# Mutating a nanobody against a clostridial single-stranded DNA-binding protein

The target is a single-stranded DNA-binding protein from Clostridia.

Target sequence: MNNVSLVGRLAGDPGLRYTEGGTALAGFVLAVDRPYTDENGEKEVEFIKIVAFGKVGEACAKYLSKGRRVGVGGSLRTARWQGEDGRSRQRVEVVARMVEFLDGKHRYEQNANEENEGSESNG

Starting nanobody, numbered sequentially along the chain: QVQLVESGGGSVQAGGSLRLSCAASGQFSRIKAVGWFRQAPGKEREGVAALDTDYEITYYADSVKGRFTVSLDNAKNTVYLQMNSLKPEDTALYYCAATFDLPKFYLEPEEYKYWGQGTQVTVSA

This is the structural model for those sequences.
């Protein structure tokens, strides 16, 4: 079982690409508060890369922006690369299956579900 | 180590287009992100557009969304910035930047280690 649930705010505006088949692929970084305060003077926030495909990804790119609060349900993936010093680096990413818009302001059902064919999933 | 050389800058009237190129030499395959940044006189350097090399996901500042397109040509080790519908406020020195580490913030200059020399873009009214 590989399942992750996160609540946080976008650290920046989402990115977007469409695959050759027309599937949307969106990316953003989620700032997730840690449960305890750290005395190091450092930020008490985890930054988690989120990647979302298809309709979920398209909605994220269309309606989300820096500072928006979301819930993310998905799976962990490990990104691996070789850093500047030549050493192996790795970072956890989340492939989102669900992104729920959590801002308490106005929920734009038409904005979150632009298909107009059914109800949107509510955050 | 990678070296970046920008080209394609110049003068254009408002509404015009330019395409900037960023040619990379060295360890291009290790680059995890490439970004375009700009600095107008008296202002701080700001992110314009960036590209994640793993997913080829692109990121844009609000001020350029719909007008600018960043793209990658792996065969030529070159990143492009297509700038359409140029405005006088786009006038700036444009820099290409790259990093071997995955950024947390794709449009933040401090995420990038390798920088080109810049190419001037001037948009007249």
């Amino acid at each position: 079982m590989n399942n992750v649930s996160l609540v946080g705010r976008l650290a920046g505006d989402p990115g977007l690409r469409y695959t050759e088949g027309g599937t949307a692929l969106a990316g953003f970084v989620l700032a997730v508060d840690r449960p305890y305060t750290d005395e190091n003077g450092e930020k008490e926030v985890e930054f988690i890369k989120i990647v979302a495909f298809g309709k979920v990804g398209e909605a994220c790119a269309k309606y989300l922006s820096k500072g928006r609060r979301v819930g993310v349900g998905g799976s962990l993936r490990t990104a691996r690369w070789q850093g500047e010093d030549g050493r192996s680096r790795q970072r956890v990413e989340v492939v989102a299956r669900m992104v729920e818009f959590l801002d308490g302001k106005h929920r734009y059902e038409q904005n979150a579900n632009e298909e107009n064919e059914g109800s949107e999933s509510n955050g | 180590q990678v070296q970046l050389v920008e080209s394609g800058g110049g003068s254009v009237q408002a509404g015009g287009s330019l395409r900037l190129s960023c040619a990379a030499s060295g360890q291009f395959s290790r680059i995890k992100a490439v970004g375009w940044f700009r600095q107008a006189p008296g202002k701080e350097r700001e992110g314009v557009a960036a590209l994640d090399t793993d997913y080829e996901i692109t990121y844009y500042a609000d001020s350029v969304k719909g007008r600018f397109t960043v793209s990658l040509d792996n065969a030529k080790n070159t990143v492009y910035l297509q700038m359409n519908s140029l405005k006088p406020e786009d006038t700036a020195l444009y820099y290409c930047a790259a990093t071997f580490d995955l950024p947390k913030f794709y449009l933040e200059p401090e995420e990038y280690k390798y920088w080109g020399q810049g190419t001037q873009v001037t948009v007249s009214a």

Every structure and binding outcome here is computed, and none has been measured.

## 1. T58L

Following T58L in CDR2, how does the binder's predicted binding compare with that of the starting design?

Result: It binds better in the model and becomes the incumbent.

The binder's Thr58 pairs backbone to backbone with Leu16, on a target strand, and makes another hydrogen bond to that residue's backbone. Leucine keeps only the backbone pairing. The extra bond is evidently dispensable, though the contacts do not explain the gain.

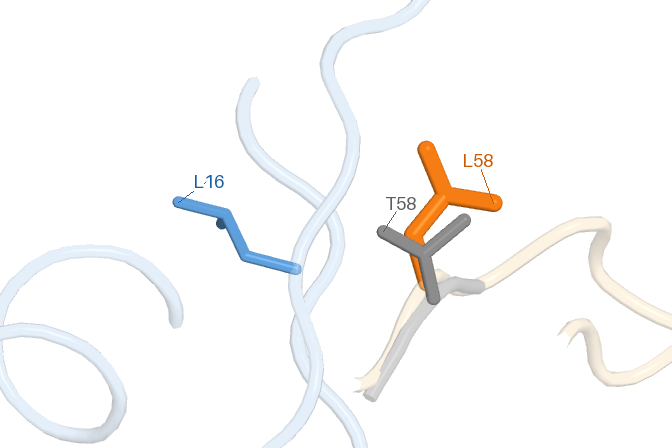
T58L beside target Leu16, with the old side chain gray, the new one orange and target residues blue. Only one of the repeated predictions is pictured each time, with dashes for its possible hydrogen bonds; the description keeps to bonds found in a majority of the models.

## 2. Y59M

Which bin does the CDR2 mutation Y59M fall into: stronger binder, weaker binder or no change?

Result: A far weaker binder, by prediction.

The binder's Tyr59 lies against the target's Pro14, Gly15 and Gly27. With methionine, the model cannot place the binder reliably. Glycines leave the target's backbone exposed, and a flat ring probably covers it better than a flexible chain does.

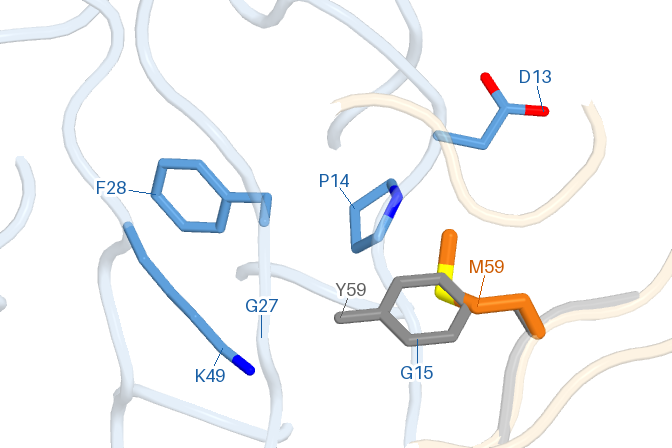
Y59M laid onto the earlier design's pose, near target Pro14, Gly15 and Gly27.

## 3. I57K

Is I57K, in CDR2, expected to enhance affinity, reduce it or leave it alone?

Result: It sharply reduces predicted affinity.

The binder's Ile57 nestles among the target's Gly15, Leu16, Leu25, Ala26 and Gly27. The lysine mutant has no dependable binding pose. A likely reason is that this nonpolar patch offers nothing to compensate a buried charge.

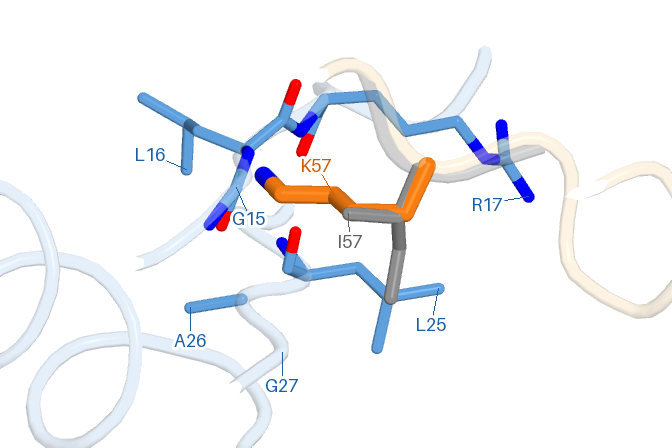
I57K laid onto the earlier design's pose, among target Gly15, Leu16, Leu25, Ala26 and Gly27.

## 4. D101E

Is it fair to say that D101E, in CDR3, outperforms the incumbent?

Result: No, predicted binding is on par, so the incumbent stays.

The binder's Asp101 hydrogen-bonds to the target's Trp81 and forms a salt bridge with its Arg89. The longer glutamate keeps both, rests against Arg89 and adds a hydrogen bond to the backbone of target Glu84. Either acid seems to serve, and the extra contacts bring no clear gain.

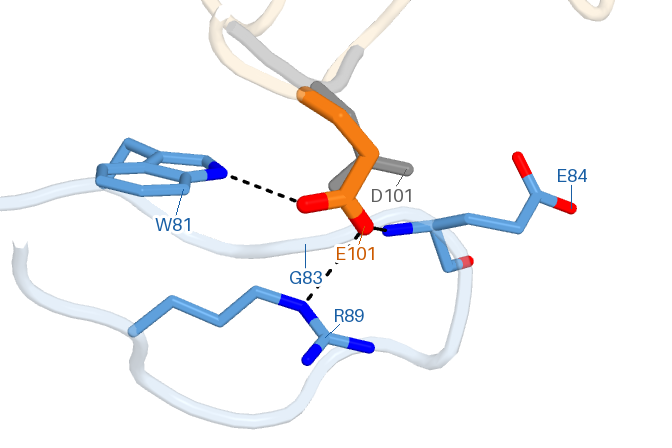
D101E with target Trp81, Glu84 and Arg89.

## 5. Y55R

Suppose CDR2 carried Y55R. Would the nanobody become a poorer binder?

Result: Yes, a much poorer one in the prediction.

The binder's Tyr55 touches the target's Leu25, Lys49 and Val51 and hydrogen-bonds to its Glu93, while its backbone bonds to target Arg17. With arginine, no convincing complex emerges. Arginine could in principle pair with Glu93, but it lacks the aromatic ring and would probably put a positive charge near Lys49.

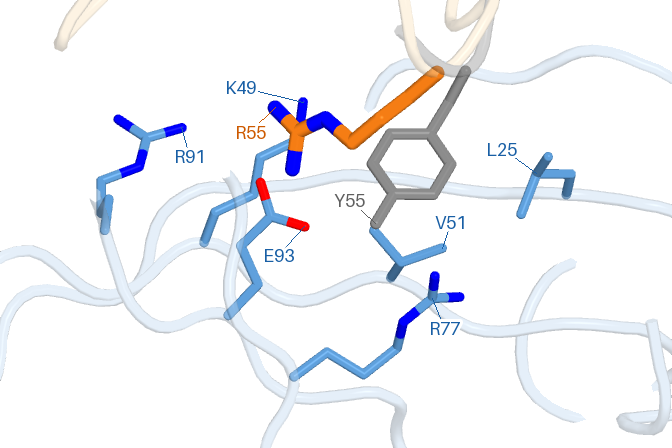
Y55R laid onto the earlier design's pose, near target Leu25, Lys49, Val51 and Glu93.

## 6. Y106R

Can the CDR3 mutant Y106R out-bind the incumbent?

Result: No, it is predicted to fall far short.

The binder's Tyr106 hydrogen-bonds to the target's Lys49. With arginine here, the model finds no trustworthy way to dock the binder. Repulsion is a plausible cause, since a neutral partner for that lysine gives way to a like charge.

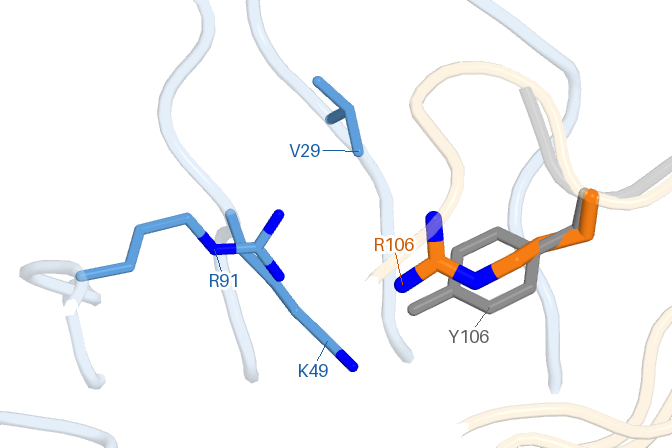
Y106R laid onto the earlier design's pose, near target Val29, Lys49 and Arg91.

## 7. Y55W

With Y55W in CDR2, how does binding compare with the incumbent's?

Result: Modelled binding is comparable, and the incumbent is kept.

Like tyrosine, the binder's Trp55 bonds to the target's Arg17 and Glu93 and covers its Leu25 and Val51. It trades contact with target Lys49 for Phe53 and Arg77. Elsewhere, binder Ile57 reaches target Val51, and binder Lys113 stops leaning on target Glu84. Tryptophan probably works because it too combines an aromatic ring with a hydrogen-bond donor.

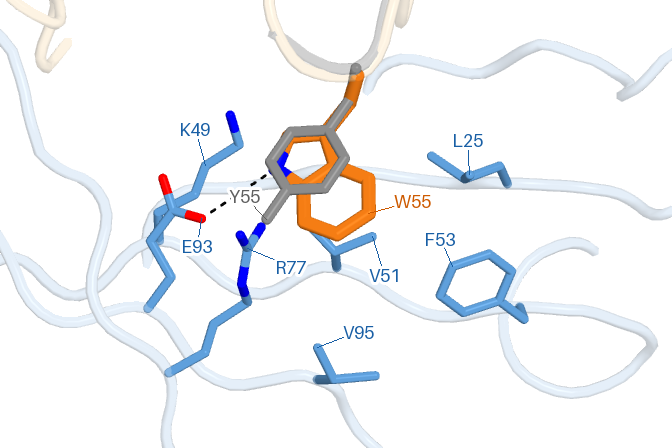
Y55W with target Leu25, Val51, Phe53, Arg77 and Glu93.

## 8. L102D

Does L102D, in CDR3, make a stronger binder, a weaker one or no difference?

Result: A stronger predicted binder, which takes over as incumbent.

The binder's Leu102 sits against the target's Trp81 and Arg91. Aspartate gives up Trp81 but keeps Arg91 and forms a salt bridge with it, the likeliest source of the gain.

Other contacts shift too. Binder Asp54 also pairs with Arg91, binder Lys32 comes close to that same positive charge, and binder Arg30 bonds to target Gln82. The binder loses Asp101's bond to Trp81 and Lys113's packing against target Glu84.

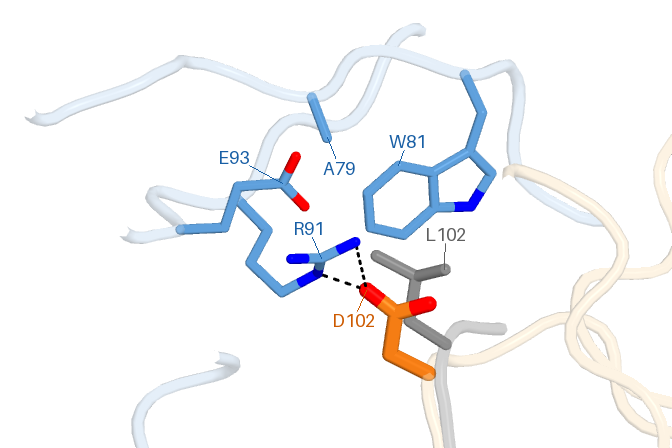
L102D with target Trp81 and Arg91.

## 9. D54E

How should D54E, in CDR2, be classed: affinity-enhancing, affinity-reducing or affinity-neutral?

Result: Affinity-neutral in the model, so it is not carried forward.

The binder's Asp54 has a salt bridge to the target's Arg91. Glutamate loses it and lands near target Glu93, a like charge. The swap looks unfavorable, yet the tie suggests this bridge matters little, perhaps because binder Asp102 already engages Arg91.

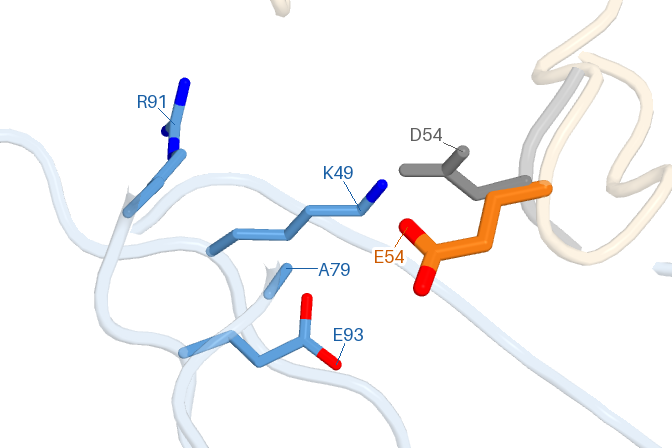
D54E with target Arg91 and Glu93.

## 10. Y114N

Would it be accurate to say that the CDR3 mutant Y114N beats the incumbent?

Result: No, the two are predicted to be level, and Tyr114 stays.

The binder's Tyr114 lies against Glu84, in a target loop, and hydrogen-bonds to it. The smaller asparagine only grazes Glu84, so this contact appears to contribute little.

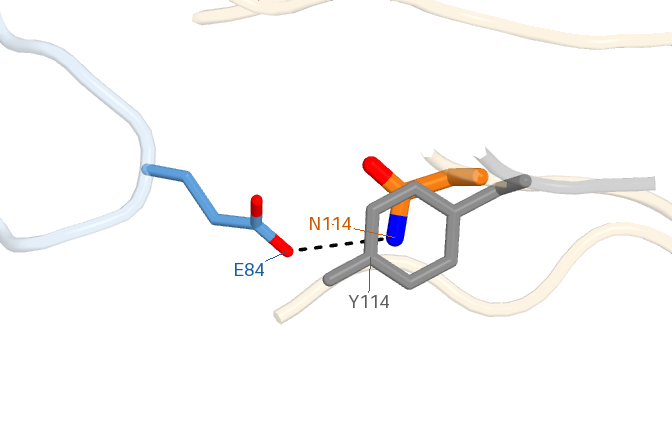
Y114N beside target Glu84.

## 11. Y55F

If Y55F were present in CDR2, would binding suffer?

Result: Yes, predicted binding is far poorer.

In the current incumbent, the binder's Tyr55 hydrogen-bonds to the target's Arg77 and Glu93. Phenylalanine lacks the hydroxyl and loses both bonds, along with contact with target Lys49. It still touches target Leu25, Val51 and Glu93 and keeps the backbone bond to Arg17. Farther off, binder Arg30 lets go of target Gln82, and binder Tyr114 of target Glu84.

Taken with the arginine and tryptophan mutants, this suggests that the site needs both a ring and a donor for Glu93.

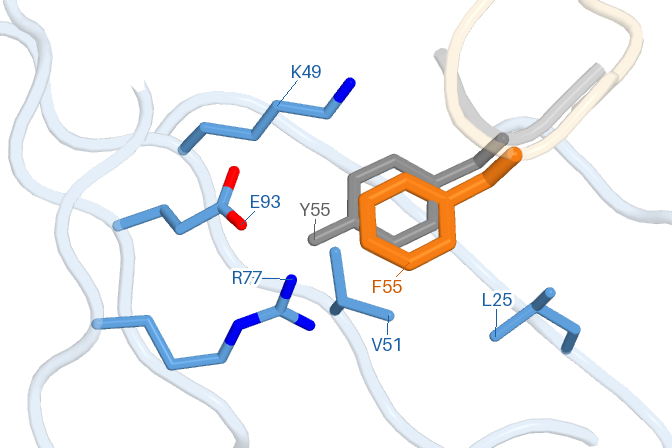
Y55F with target Leu25, Val51, Arg77 and Glu93.

## 12. L58D

Can L58D, in CDR2, bind more tightly than the incumbent?

Result: No, it falls short in the prediction.

Aspartate keeps the backbone pairing that the binder's Leu58 makes with target Leu16, but binder Glu56 loses its contact with target Arg17. Threonine, leucine and aspartate all make that pairing, so it cannot explain their order. Aspartate's poor fit to strand geometry may contribute.

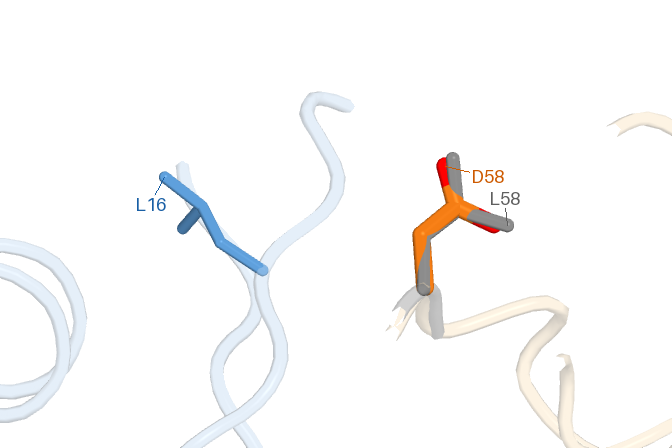
L58D beside target Leu16.

## 13. Y106L

After Y106L in CDR3, how does the binder measure up against the incumbent?

Result: Its computed binding is similar, so the incumbent stands.

Leucine drops the hydrogen bond from binder Tyr106 to target Lys49 and makes no lasting contact of its own. The salt bridge from binder Asp52 to Lys49 also goes. Binder Ile57 swaps target Gly27 for Ala26, while binder Asp102 and Phe105 gain contact with target Trp81 and Val29, respectively.

Since the tyrosine can go, arginine's poor showing here probably reflects what it adds, most likely its charge.

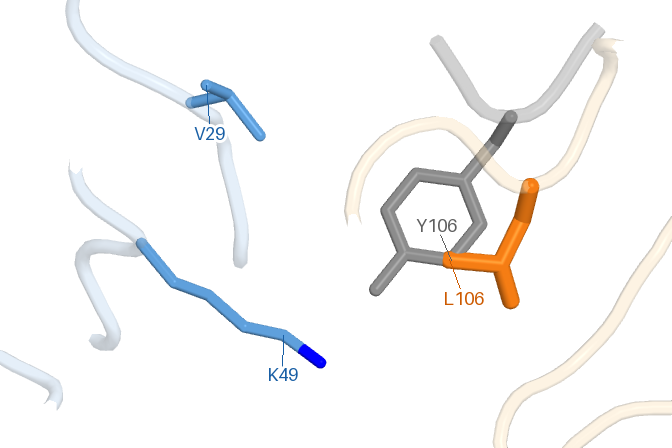
Y106L with target Val29 and Lys49.

## 14. E56K

Where does the CDR2 mutant E56K belong: stronger, weaker or unchanged?

Result: Weaker, according to the model.

The binder's Glu56 rests against the target's Arg17, and lysine does the same. The only contact lost is the hydrogen bond from binder Tyr114 to target Glu84, which seemed expendable earlier. The likelier explanation is that a positive charge suits Arg17 less well than a negative one.

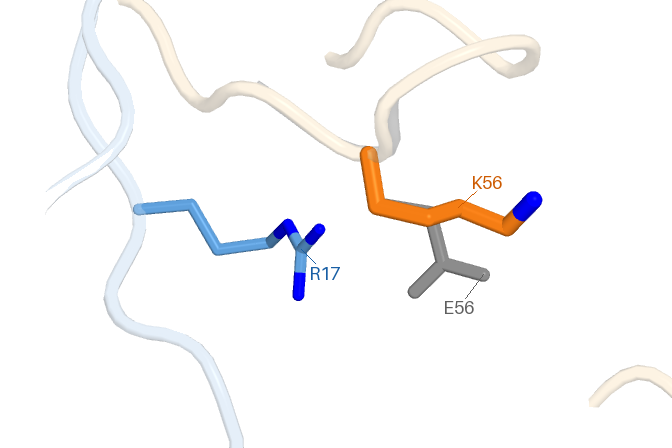
E56K beside target Arg17.

## 15. K32R

Does K32R, in CDR1, raise affinity, lower it or leave it unchanged?

Result: It raises predicted affinity and becomes the incumbent.

The binder's Lys32 lies against the target's Trp81, close to the like charge of target Arg91, and arginine does likewise. Binder Arg30 moves its hydrogen bond from target Gln82 to the backbone of Glu84. Binder Asp54 loses its bridge to Arg91 and nears target Glu93.

These changes do not clearly explain the gain. Arginine's flat guanidinium group may sit better against the tryptophan ring.

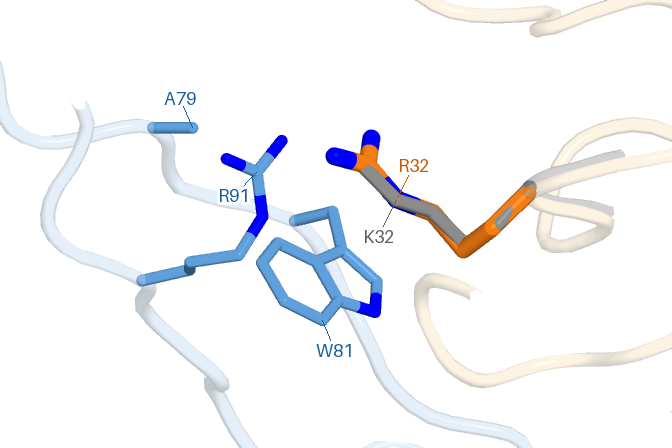
K32R with target Trp81 and Arg91.

## 16. R32N

Is it true that R32N, in CDR1, outperforms the incumbent?

Result: No, it is predicted to underperform, so Arg32 stays.

The short asparagine hardly reaches the target's Trp81 or Arg91. Binder Gln1 and Arg30 lose their hydrogen bonds to target Glu84. New contacts, from binder Ser29 to target Gln82 and binder Asp54 to target Arg77, do not make up the difference. Reaching Trp81 seems to matter more than escaping the like charge of Arg91.

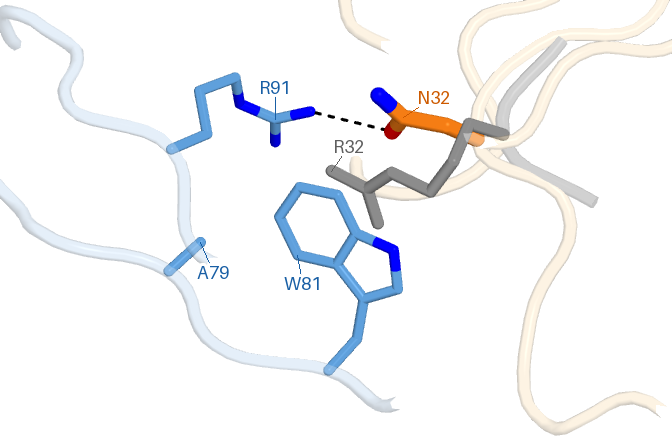
R32N with target Trp81 and Arg91.

## What this target wants from a binder

The best design carries T58L, L102D and K32R. It is predicted to bind far better than the starting nanobody, with a confidently modelled interface.

Final sequence: QVQLVESGGGSVQAGGSLRLSCAASGQFSRIRAVGWFRQAPGKEREGVAALDTDYEILYYADSVKGRFTVSLDNAKNTVYLQMNSLKPEDTALYYCAATFDDPKFYLEPEEYKYWGQGTQVTVSA

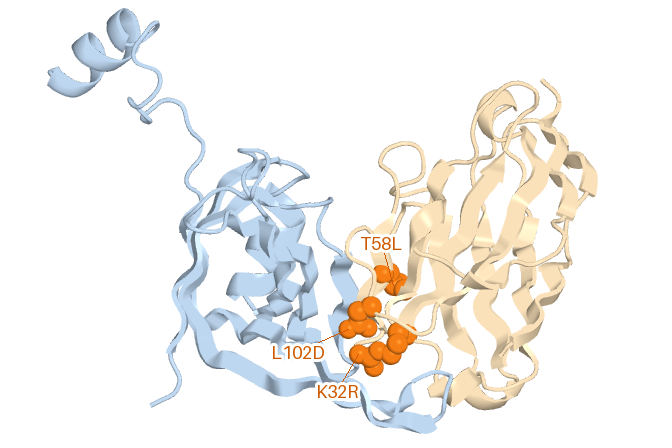
The final complex, with the target pale blue, the binder pale orange and the side chains that differ from the start as orange spheres.

In the predictions, CDR2 carries much of the interface. They favor an aromatic hydrogen-bond donor, tyrosine or tryptophan, at binder position 55, facing the target's Leu25, Val51 and Glu93. They also favor nonpolar isoleucine at 57 and tyrosine at 59 over the target's glycine-rich patch, with leucine at 58, where the backbones pair.

In the binder's other loops, the models favor aspartate at 102 for target Arg91 and a long side chain at 32, with arginine the best tried, for target Trp81. Either acid at 101 serves target Arg89. Binder positions 54 and 114 tolerate the changes tried, and 106 accepts leucine.

The predictions argue against positive charges at binder positions 55, 56, 57 and 106. They also disfavor removing the hydroxyl at 55 with phenylalanine, and placing methionine at 59, aspartate at 58 or asparagine at 32.